# Binder design review: the glycine cleavage system transcriptional repressor

The target is the glycine cleavage system transcriptional repressor from Gammaproteobacteria, possibly just one domain of it. The binder is a helical minibinder of 63 residues. All structures and binding effects described here come from computation, and none has been measured.

Target sequence: MSTHLVISALGADQPGIVDELTRCIYDYGGSVADSRMTVLGGDFAVMLLVTGNWNSIAKLEDQLPQLGEKLGLTVSLRRTEERQYSRDTLPYVVEVVAMDNPGIVHNLAHFFSARNINIQDLNTSSYAAPHTGTPMFAVHMTVQIPAKQHISSLREEFMDFCDQLNLDAIIEPAKG

Starting binder: QSLIELFKRKGMTKEEFFKFRRAILRAFREYFKENGMSDDEYIDFLARLFIIFKEVREYLRRQ

The two are predicted to dock like this:
């Protein structure tokens, strides 16, 4: 009977936005089931998965864009379904560190997309090595690898790919 | 630096270089985990390794 709503909000970073958004959600009978939030540059972005009965979600669809306008946020809404977890895939964590250079994220994304492996989560950071000042880049990914995949072959292909690009990488099962 | 000179003297193949590179990075990561190296120290050593490996890759490409 639950209805699922995905909400995204983007705007200038300022205090209290999550408080205001979640207050609105709870006041209209919704519940936050999942969320992602981060600051990127001078802005922030948040994604929320909200559950509630049909009436609550309909009211939120009406109210959240208005709240967004008042807070200076770009708000987008989309009805969705509960995520189905398949026994056909298993989660793996990928971690990469390298000297920063153009195209690292694209090359990694392409490696997995060319093999029909879904990327579930992706985080990156740029930083300078503290002593040398060398620009460095770090990537953390969660990917969904088909259970029928011969993982030792895939790992070797991935490691060879990363070697060619001068990346330091690991790929291991996610801890459950 | 001495690692670059070692690779030059040995006449190491590109495949041998990549296996050696992977082994060094793994060993260094395990040393970091076990020995209390600060995050700053680890990142600086890793940056130096990447620079060396980039130079060796360029040398091997010219062969």
């Amino acid at each position: 009977m639950s209805t699922h709503l995905v909400i995204s909000a983007l705007g200038a970073d300022q205090p209290g936005i999550v408080d205001e958004l979640t207050r609105c959600i709870y006041d209209y009978g919704g519940s936050v089931a999942d969320s992602r939030m981060t600051v990127l540059g001078g802005d922030f972005a948040v994604m929320l998965l909200v559950t509630g009965n049909w009436n609550s979600i309909a009211k939120l669809e009406d109210q959240l864009p208005q709240l967004g306008e008042k807070l200076g946020l770009t708000v987008s809404l989309r009805r969705t379904e509960e995520r189905q977890y398949s026994r056909d895939t298993l989660p793996y964590v990928v971690e990469v560190v390298a000297m920063d250079n153009p195209g690292i994220v694209h090359n990694l994304a392409h490696f997995f997309s060319a093999r029909n492996i879904n990327i579930q989560d992706l985080n990156t950071s740029s930083y300078a090595a503290p002593h040398t000042g060398t620009p460095m880049f770090a990537v953390h990914m969660t990917v969904q690898i088909p259970a029928k995949q011969h993982i030792s072959s895939l790992r070797e292909e991935f490691m060879d790919f990363c070697d060619q690009l001068n990346l330091d990488a690991i790929i291991e099962p996610a801890k459950g | 630096q001495s690692l670059i000179e070692l690779f030059k003297r040995k006449g190491m193949t590109k495949e041998e270089f990549f296996k050696f590179r992977r082994a060094i990075l793994r060993a260094f990561r395990e040393y970091f985990k076990e020995n209390g190296m600060s995050d700053d120290e680890y990142i600086d050593f890793l940056a130096r390794l990447f620079i060396i490996f980039k130079e060796v890759r360029e040398y091997l490409r010219r062969q």

The site on the target spans a helix carrying Glu156, Asp160 and Asp163, strands bearing Val97, Met99, Met136 and Asp168, and loops at Pro130 to Thr132 and Asn166 to Leu167. The binder's second helix faces the acidic residues, while its third lies along the strands and reaches the Pro130 loop.

Residues numbered 97 and above are the target's, and lower numbers are the binder's. Each mutant is made from, and compared with, the working design, meaning the best so far.

## The acidic helix and neighboring strands

The first mutant is R22G/L46E. The binder's Arg22 forms salt bridges with the target's Glu156, Asp160 and Asp163 and touches Met159, while Leu46 rests against Val97. This variant's predicted grip on the target is looser than before, so the starting design stays. No reliable bound arrangement emerges. Glycine removes the charge pairing and may destabilize the helix, and glutamate puts a charge beside a nonpolar side chain, so either edit could be responsible.

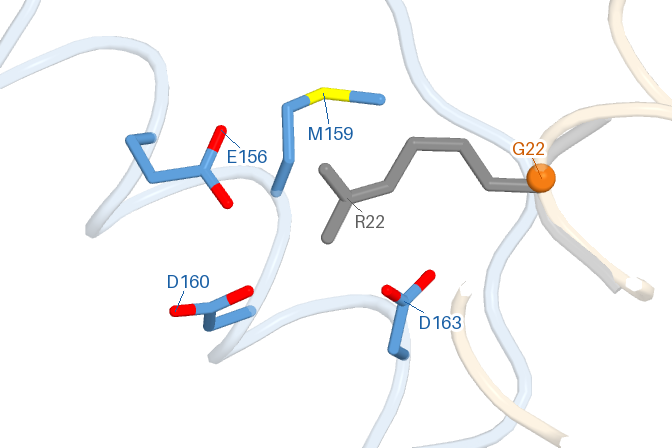
R22G, laid onto the earlier design's pose near Glu156, Met159, Asp160 and Asp163, with the old side chain gray, the new one orange and target residues blue. Only one of the repeated predictions is pictured each time, with dashes for its possible hydrogen bonds; the text goes by what most predictions agree on, which may be fewer bonds.

F50L changes a phenylalanine that contacts Val97, Ala98, Met99, Met136 and Asp168 and makes a backbone hydrogen bond to Asn166. The edit helps predicted binding and enters the working design. Leucine keeps Ala98, Met99 and the Asn166 bond. Arg21 loses its bond to the Asn166 backbone, but Asp44 gains one to Thr132, Leu46 reaches Asp168 and Ile51 meets Met99. A smaller hydrophobic side chain probably lets the whole helix settle more closely.

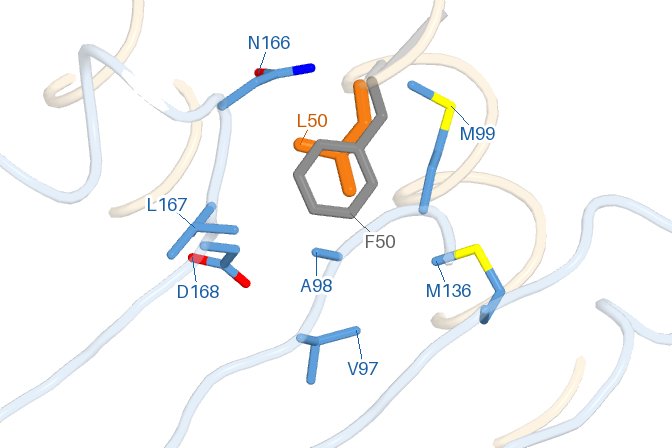
F50L among the target's Val97, Ala98, Met99, Met136 and Asn166 to Asp168.

## Around the Pro130 loop

D44H replaces an aspartate that touches Ala129 and His131 and hydrogen-bonds to Thr132 and to the backbone of His131 and Thr132. In the prediction, D44H appears to impair binding, and it is dropped. Histidine lies against Pro130 and His131 and bonds to the Pro130 backbone instead. Tyr42 gains a bond to Asp168, while Ala47 loses Thr134. The ring seems a poor substitute for a carboxylate, which readily accepts hydrogen bonds from backbone amides.

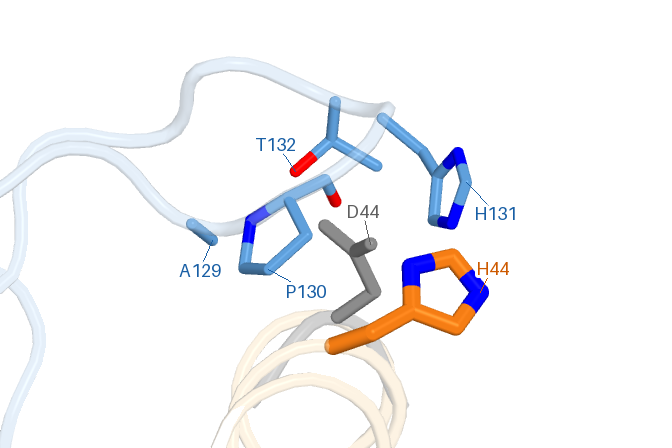
D44H beside the target's Ala129, Pro130, His131 and Thr132.

Y42L/I51Q alters Tyr42, which only grazes Asp168, and Ile51, which contacts Met99. What the pair does is reduce predicted binding, so neither edit is kept. Leu42 makes no lasting contact, Gln51 still touches Met99, and Asp44 loses its bonds to Thr132. That weakened hold on the loop may explain the result, but it cannot be assigned to either edit.

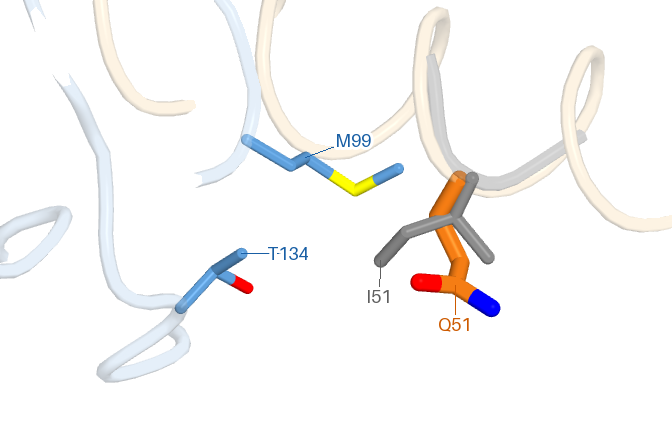
I51Q near the target's Met99 and Thr134.

A47R changes an alanine that sits against Thr134 and Met136. The model says it weakens the interface, and alanine stays. Arginine keeps only Met136, and the binder shifts. Lys14 now pairs with Asp160, Phe18 trades Gln164 for Met159, and Arg21 leaves Asn166 and touches Asp168. There is probably too little room here for a long side chain.

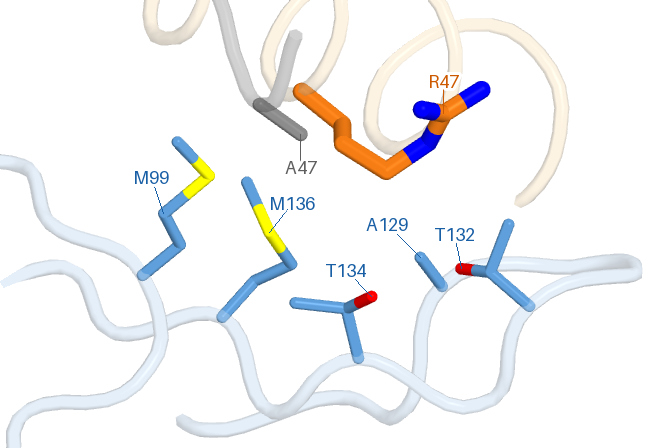
A47R with the target's Met99, Ala129, Thr132, Thr134 and Met136.

## Around Asp163 and Gln164

R57L removes an arginine that hydrogen-bonds to the Gln164 backbone. The variant's computed grip is tighter than before, and it becomes the working design. Leu57 only brushes Asp163, Gln164 and Asn166, but Arg61 takes over the backbone bond and Arg22 adds close contact with Asp163. The benefit may be indirect, with a helix-favoring leucine letting other side chains settle.

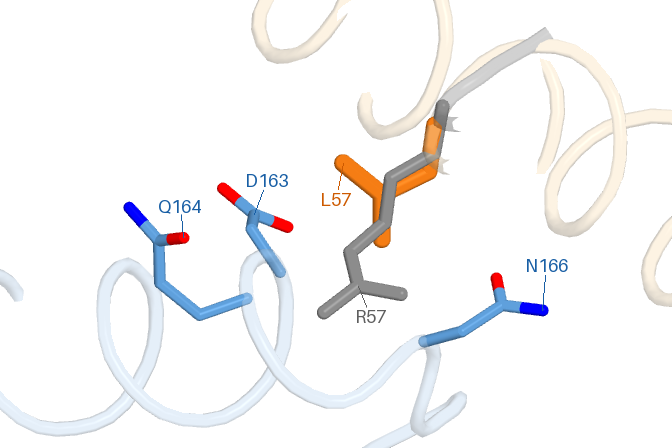
R57L near the target's Asp163, Gln164 and Asn166.

R21F replaces an arginine that forms a salt bridge with Asp163, lies against Asn166, and hydrogen-bonds to both Asn166 and the Leu167 backbone. Evaluated computationally, the edit hurts binding badly and is discarded. The model cannot place this mutant with any certainty. A phenyl ring offers neither charge nor hydrogen-bond donors, both of which this spot likely needs.

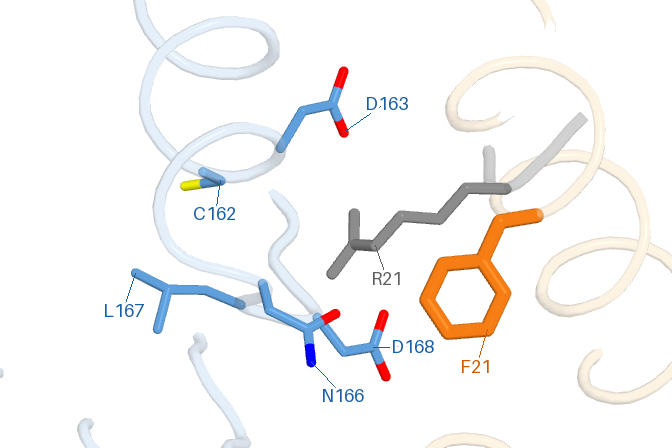
R21F, laid onto the earlier design's pose near Cys162, Asp163, Asn166, Leu167 and Asp168.

R22Y/R48S changes Arg22, the partner of Glu156, Asp160 and Asp163, and Arg48, which lightly touches Thr132. The pair appears to impair predicted binding severely and is set aside. Neither new residue holds a stable contact, and Asp44 loses its bonds to Thr132. The missing salt bridges are the likeliest cause, consistent with R22G/L46E, although position 22 is not changed alone in either mutant.

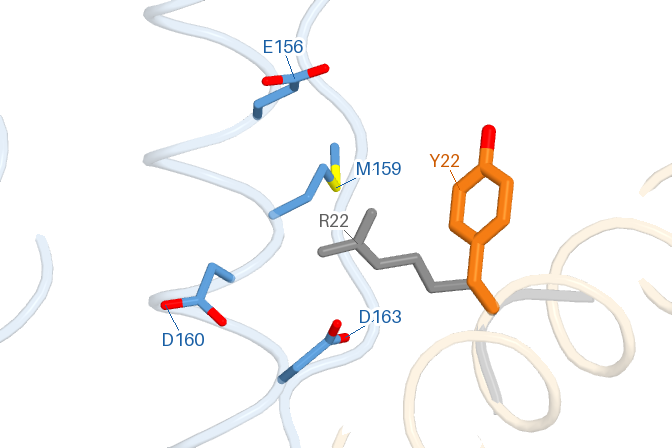
R22Y facing the target's Glu156, Met159, Asp160 and Asp163.

## The loop and the Asp168 edge

D44E lengthens the aspartate that contacts Ala129, Pro130 and His131 and hydrogen-bonds to His131 and Thr132. Basically, it leaves predicted binding as it was, and the working design retains aspartate. Glutamate touches Pro130 through Thr132 and keeps the bonds to the His131 and Thr132 backbone, though the bonds to their side chains go and Ile43 loses Pro130. Together with D44H, this suggests that a carboxylate facing the loop backbone matters more than its exact reach.

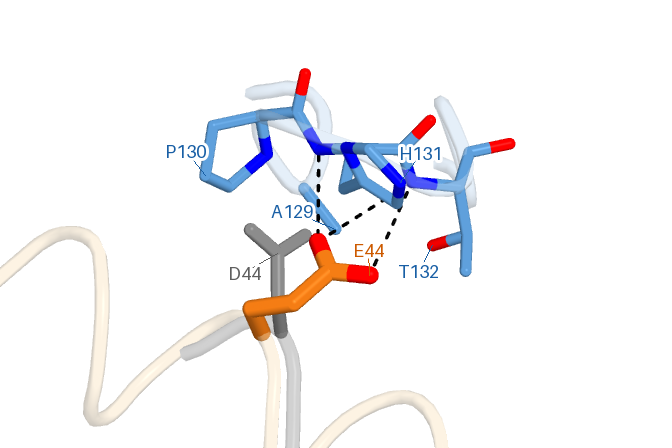
D44E beside the target's Ala129, Pro130, His131 and Thr132.

F18Y/R29H alters Phe18, which lies against Asp163 and Gln164, and Arg29, which forms a salt bridge with Asp168. The model says the pair weakens the interface, so it is not adopted. Tyr18 keeps the same partners, while His29 touches Asp168 and hydrogen-bonds to it. Trading a salt bridge for a hydrogen bond is a plausible cost, though the tyrosine may contribute too.

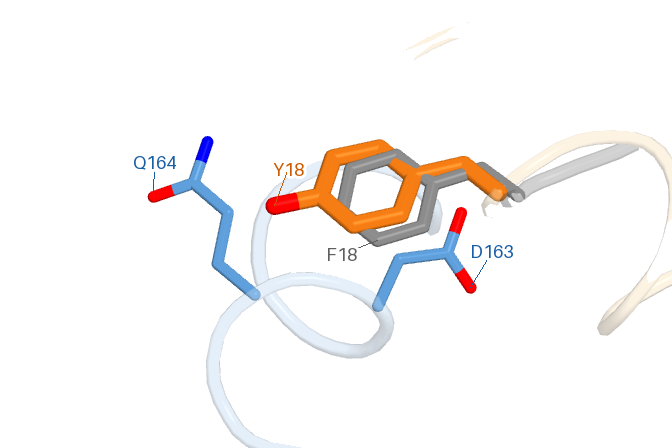
F18Y against the target's Asp163 and Gln164.

## Around Met99 and Asn166

L50K replaces the leucine that contacts Ala98 and Met99 and makes a backbone bond to Asn166. This variant's predicted grip is far looser than before, and leucine stays. No dependable binding geometry is found. Since phenylalanine and leucine both fit here, the likely problem is burying a charge against a largely nonpolar surface.

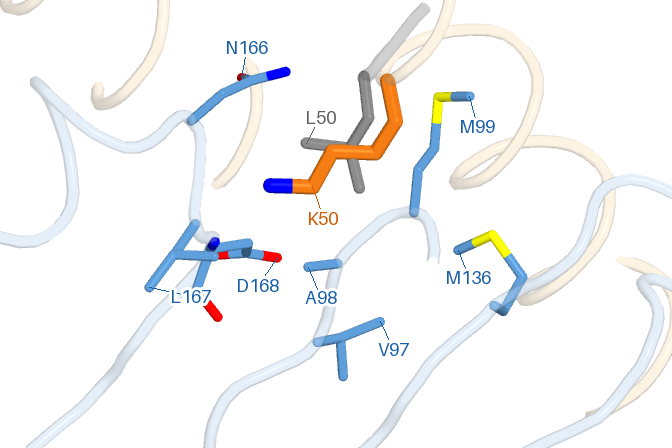
L50K among the target's Val97, Ala98, Met99, Met136 and Asn166 to Asp168.

R21E reverses the charge of the arginine that engages Asp163, Asn166 and the Leu167 backbone. The edit hurts computed binding heavily and is rejected. Glutamate brings a negative charge close to Asp163, so repulsion probably compounds the loss of arginine's bonds. Both substitutions at this position point to a need for a positively charged hydrogen-bond donor.

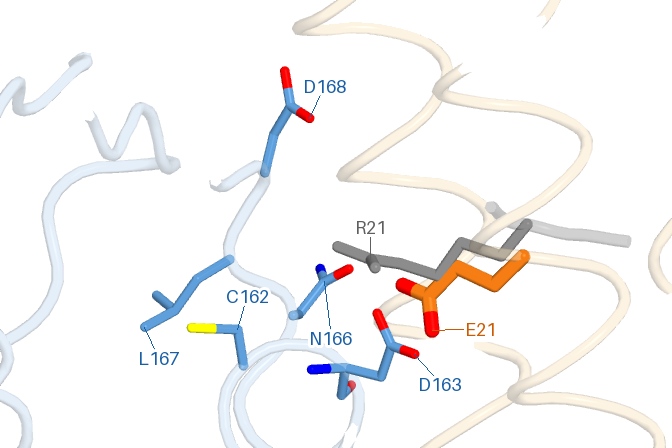
R21E near the target's Cys162, Asp163, Asn166, Leu167 and Asp168.

N35G/K54Q changes Asn35, a binder loop residue without lasting target contact, and Lys54, which touches Met99. The pair appears to improve modelled binding, and both edits join the working design. Gln54 keeps Met99 and adds a hydrogen bond to Asn166, while Gly35 stays out of the interface. The new bond is an attractive explanation, but glycine could also ease the loop's turn, and the two effects are not separated.

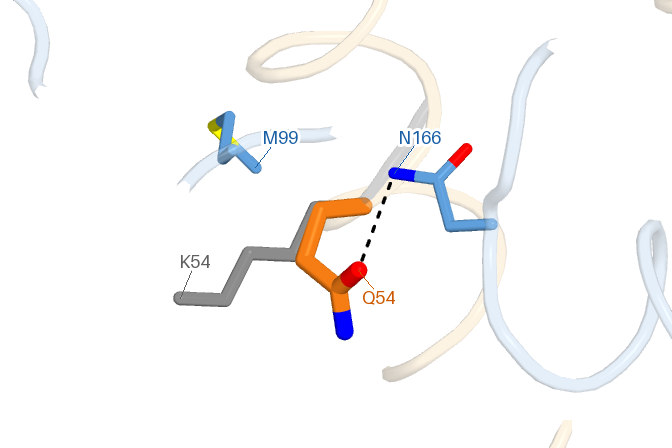
K54Q with the target's Met99 and Asn166.

E15R/I51K alters Glu15, which has no persistent partner on the target, and Ile51, which lies against Met99. In essence, the pair leaves predicted binding unchanged, and it is not carried forward. Arg15 finds no partner either, and Lys51 keeps the Met99 contact, presumably through the hydrocarbon part of its side chain.

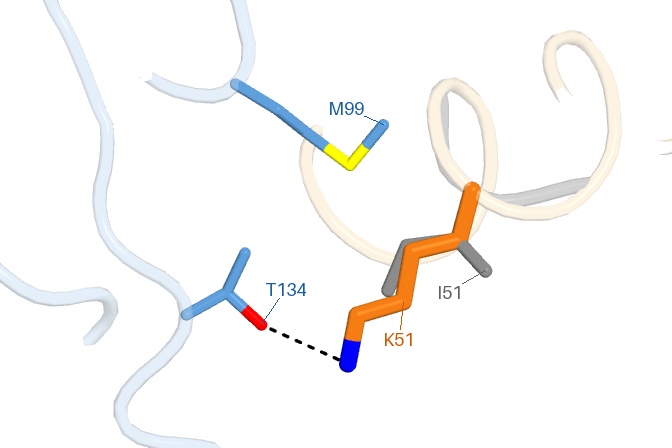
I51K, from the E15R/I51K mutant, near the target's Met99 and Thr134.

I51K is next made alone, again replacing the isoleucine beside Met99. The model says it leaves the interface intact, with no clear gain, so isoleucine remains. Lysine again touches Met99, and the matching results imply that E15R does little. Position 51 is probably exposed enough for a charge to reach solvent, unlike position 50.

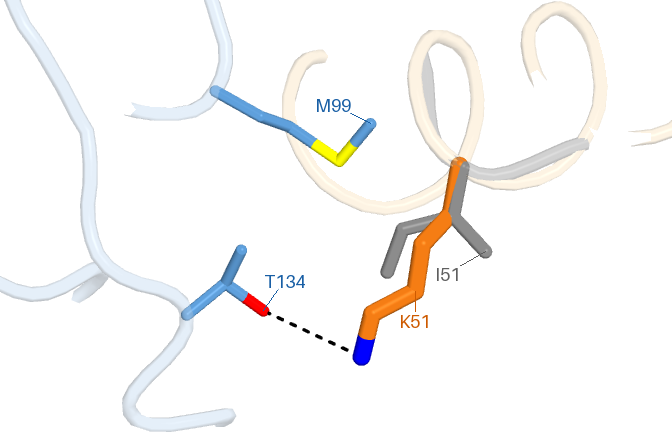
I51K alone, near the target's Met99 and Thr134.

## Between Asp163 and Asp168

L25R replaces a leucine that rests against Asp168. The variant's computed grip is much looser than before, and the edit is dropped. Arg25 keeps that contact and forms salt bridges with Asp163 and Asp168, while Arg22 loses its close packing with Asp163. The contacts alone do not explain so large a drop. The new arginine may crowd Arg21, Arg22 and Arg29, which already pair with these acids.

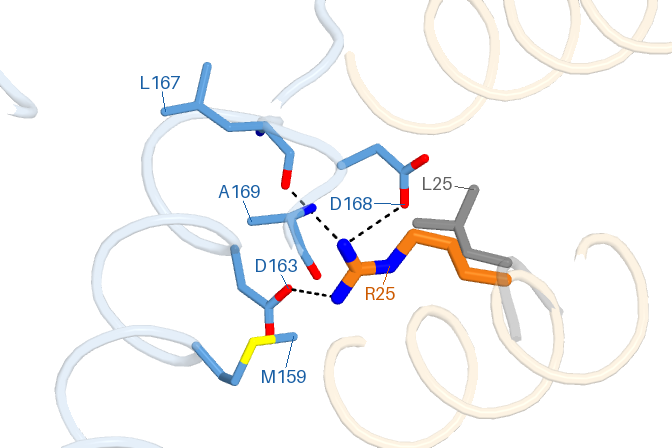
L25R near the target's Met159, Asp163, Leu167, Asp168 and Ala169.

F18I/L25Y changes Phe18, which contacts Asp163 and Gln164, and the same leucine beside Asp168. On evaluation, the pair hurts predicted binding greatly and is not kept. Ile18 retains only Asp163, and Tyr25 still touches Asp168. Leu46 loses Asp168, while Leu50 gains Met136. Excess bulk at position 25 would fit the L25R result too, but the lost ring at position 18 may share the blame.

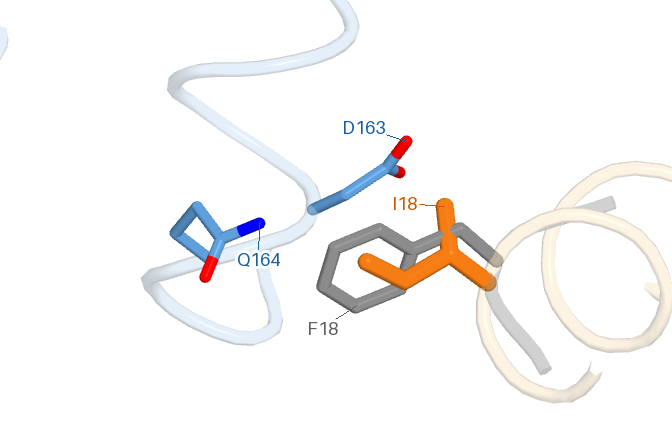
F18I beside the target's Asp163 and Gln164.

## The resulting design

The best design overall is N35G/F50L/K54Q/R57L. It is predicted to bind far better than the starting design, with a confidently modelled interface.

Final binder: QSLIELFKRKGMTKEEFFKFRRAILRAFREYFKEGGMSDDEYIDFLARLLIIFQEVLEYLRRQ

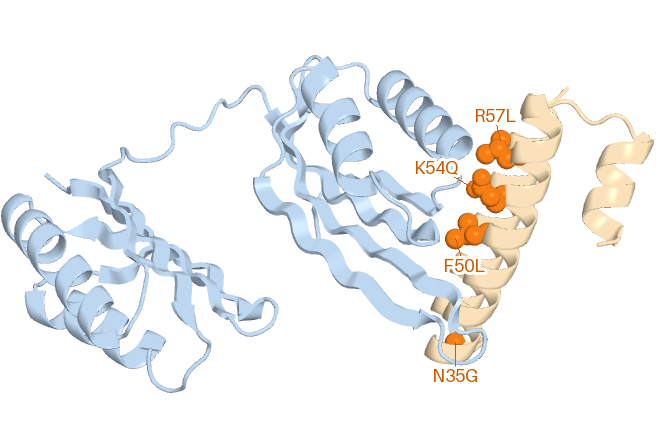
The final complex, with the target pale blue, the binder pale orange and side chains that differ from the start as orange spheres.

## What this target wants

Against the target's acidic face, the predictions favor arginine at binder position 21, bridging Asp163 and the Asn166 loop. They also support arginines at 22, for Glu156, Asp160 and Asp163, and at 29, for Asp168, along with Phe18, although that evidence comes from paired edits. Position 25 does best as leucine, and adding an arginine there is costly despite its salt bridges.

Along the strands, the predictions favor a compact hydrophobic residue at 50, leucine over phenylalanine, and a small one at 47, while 51 tolerates lysine. The Pro130 loop prefers aspartate or glutamate at 44. Near Asn166 and Gln164, leucine is favored at 57, as is glutamine at 54 in combination with Gly35.

The changes the predictions warn against are removing or reversing the charges that face the acidic helix, burying a charge at 50, replacing the carboxylate at 44 with histidine, and adding bulk at 25 or 47.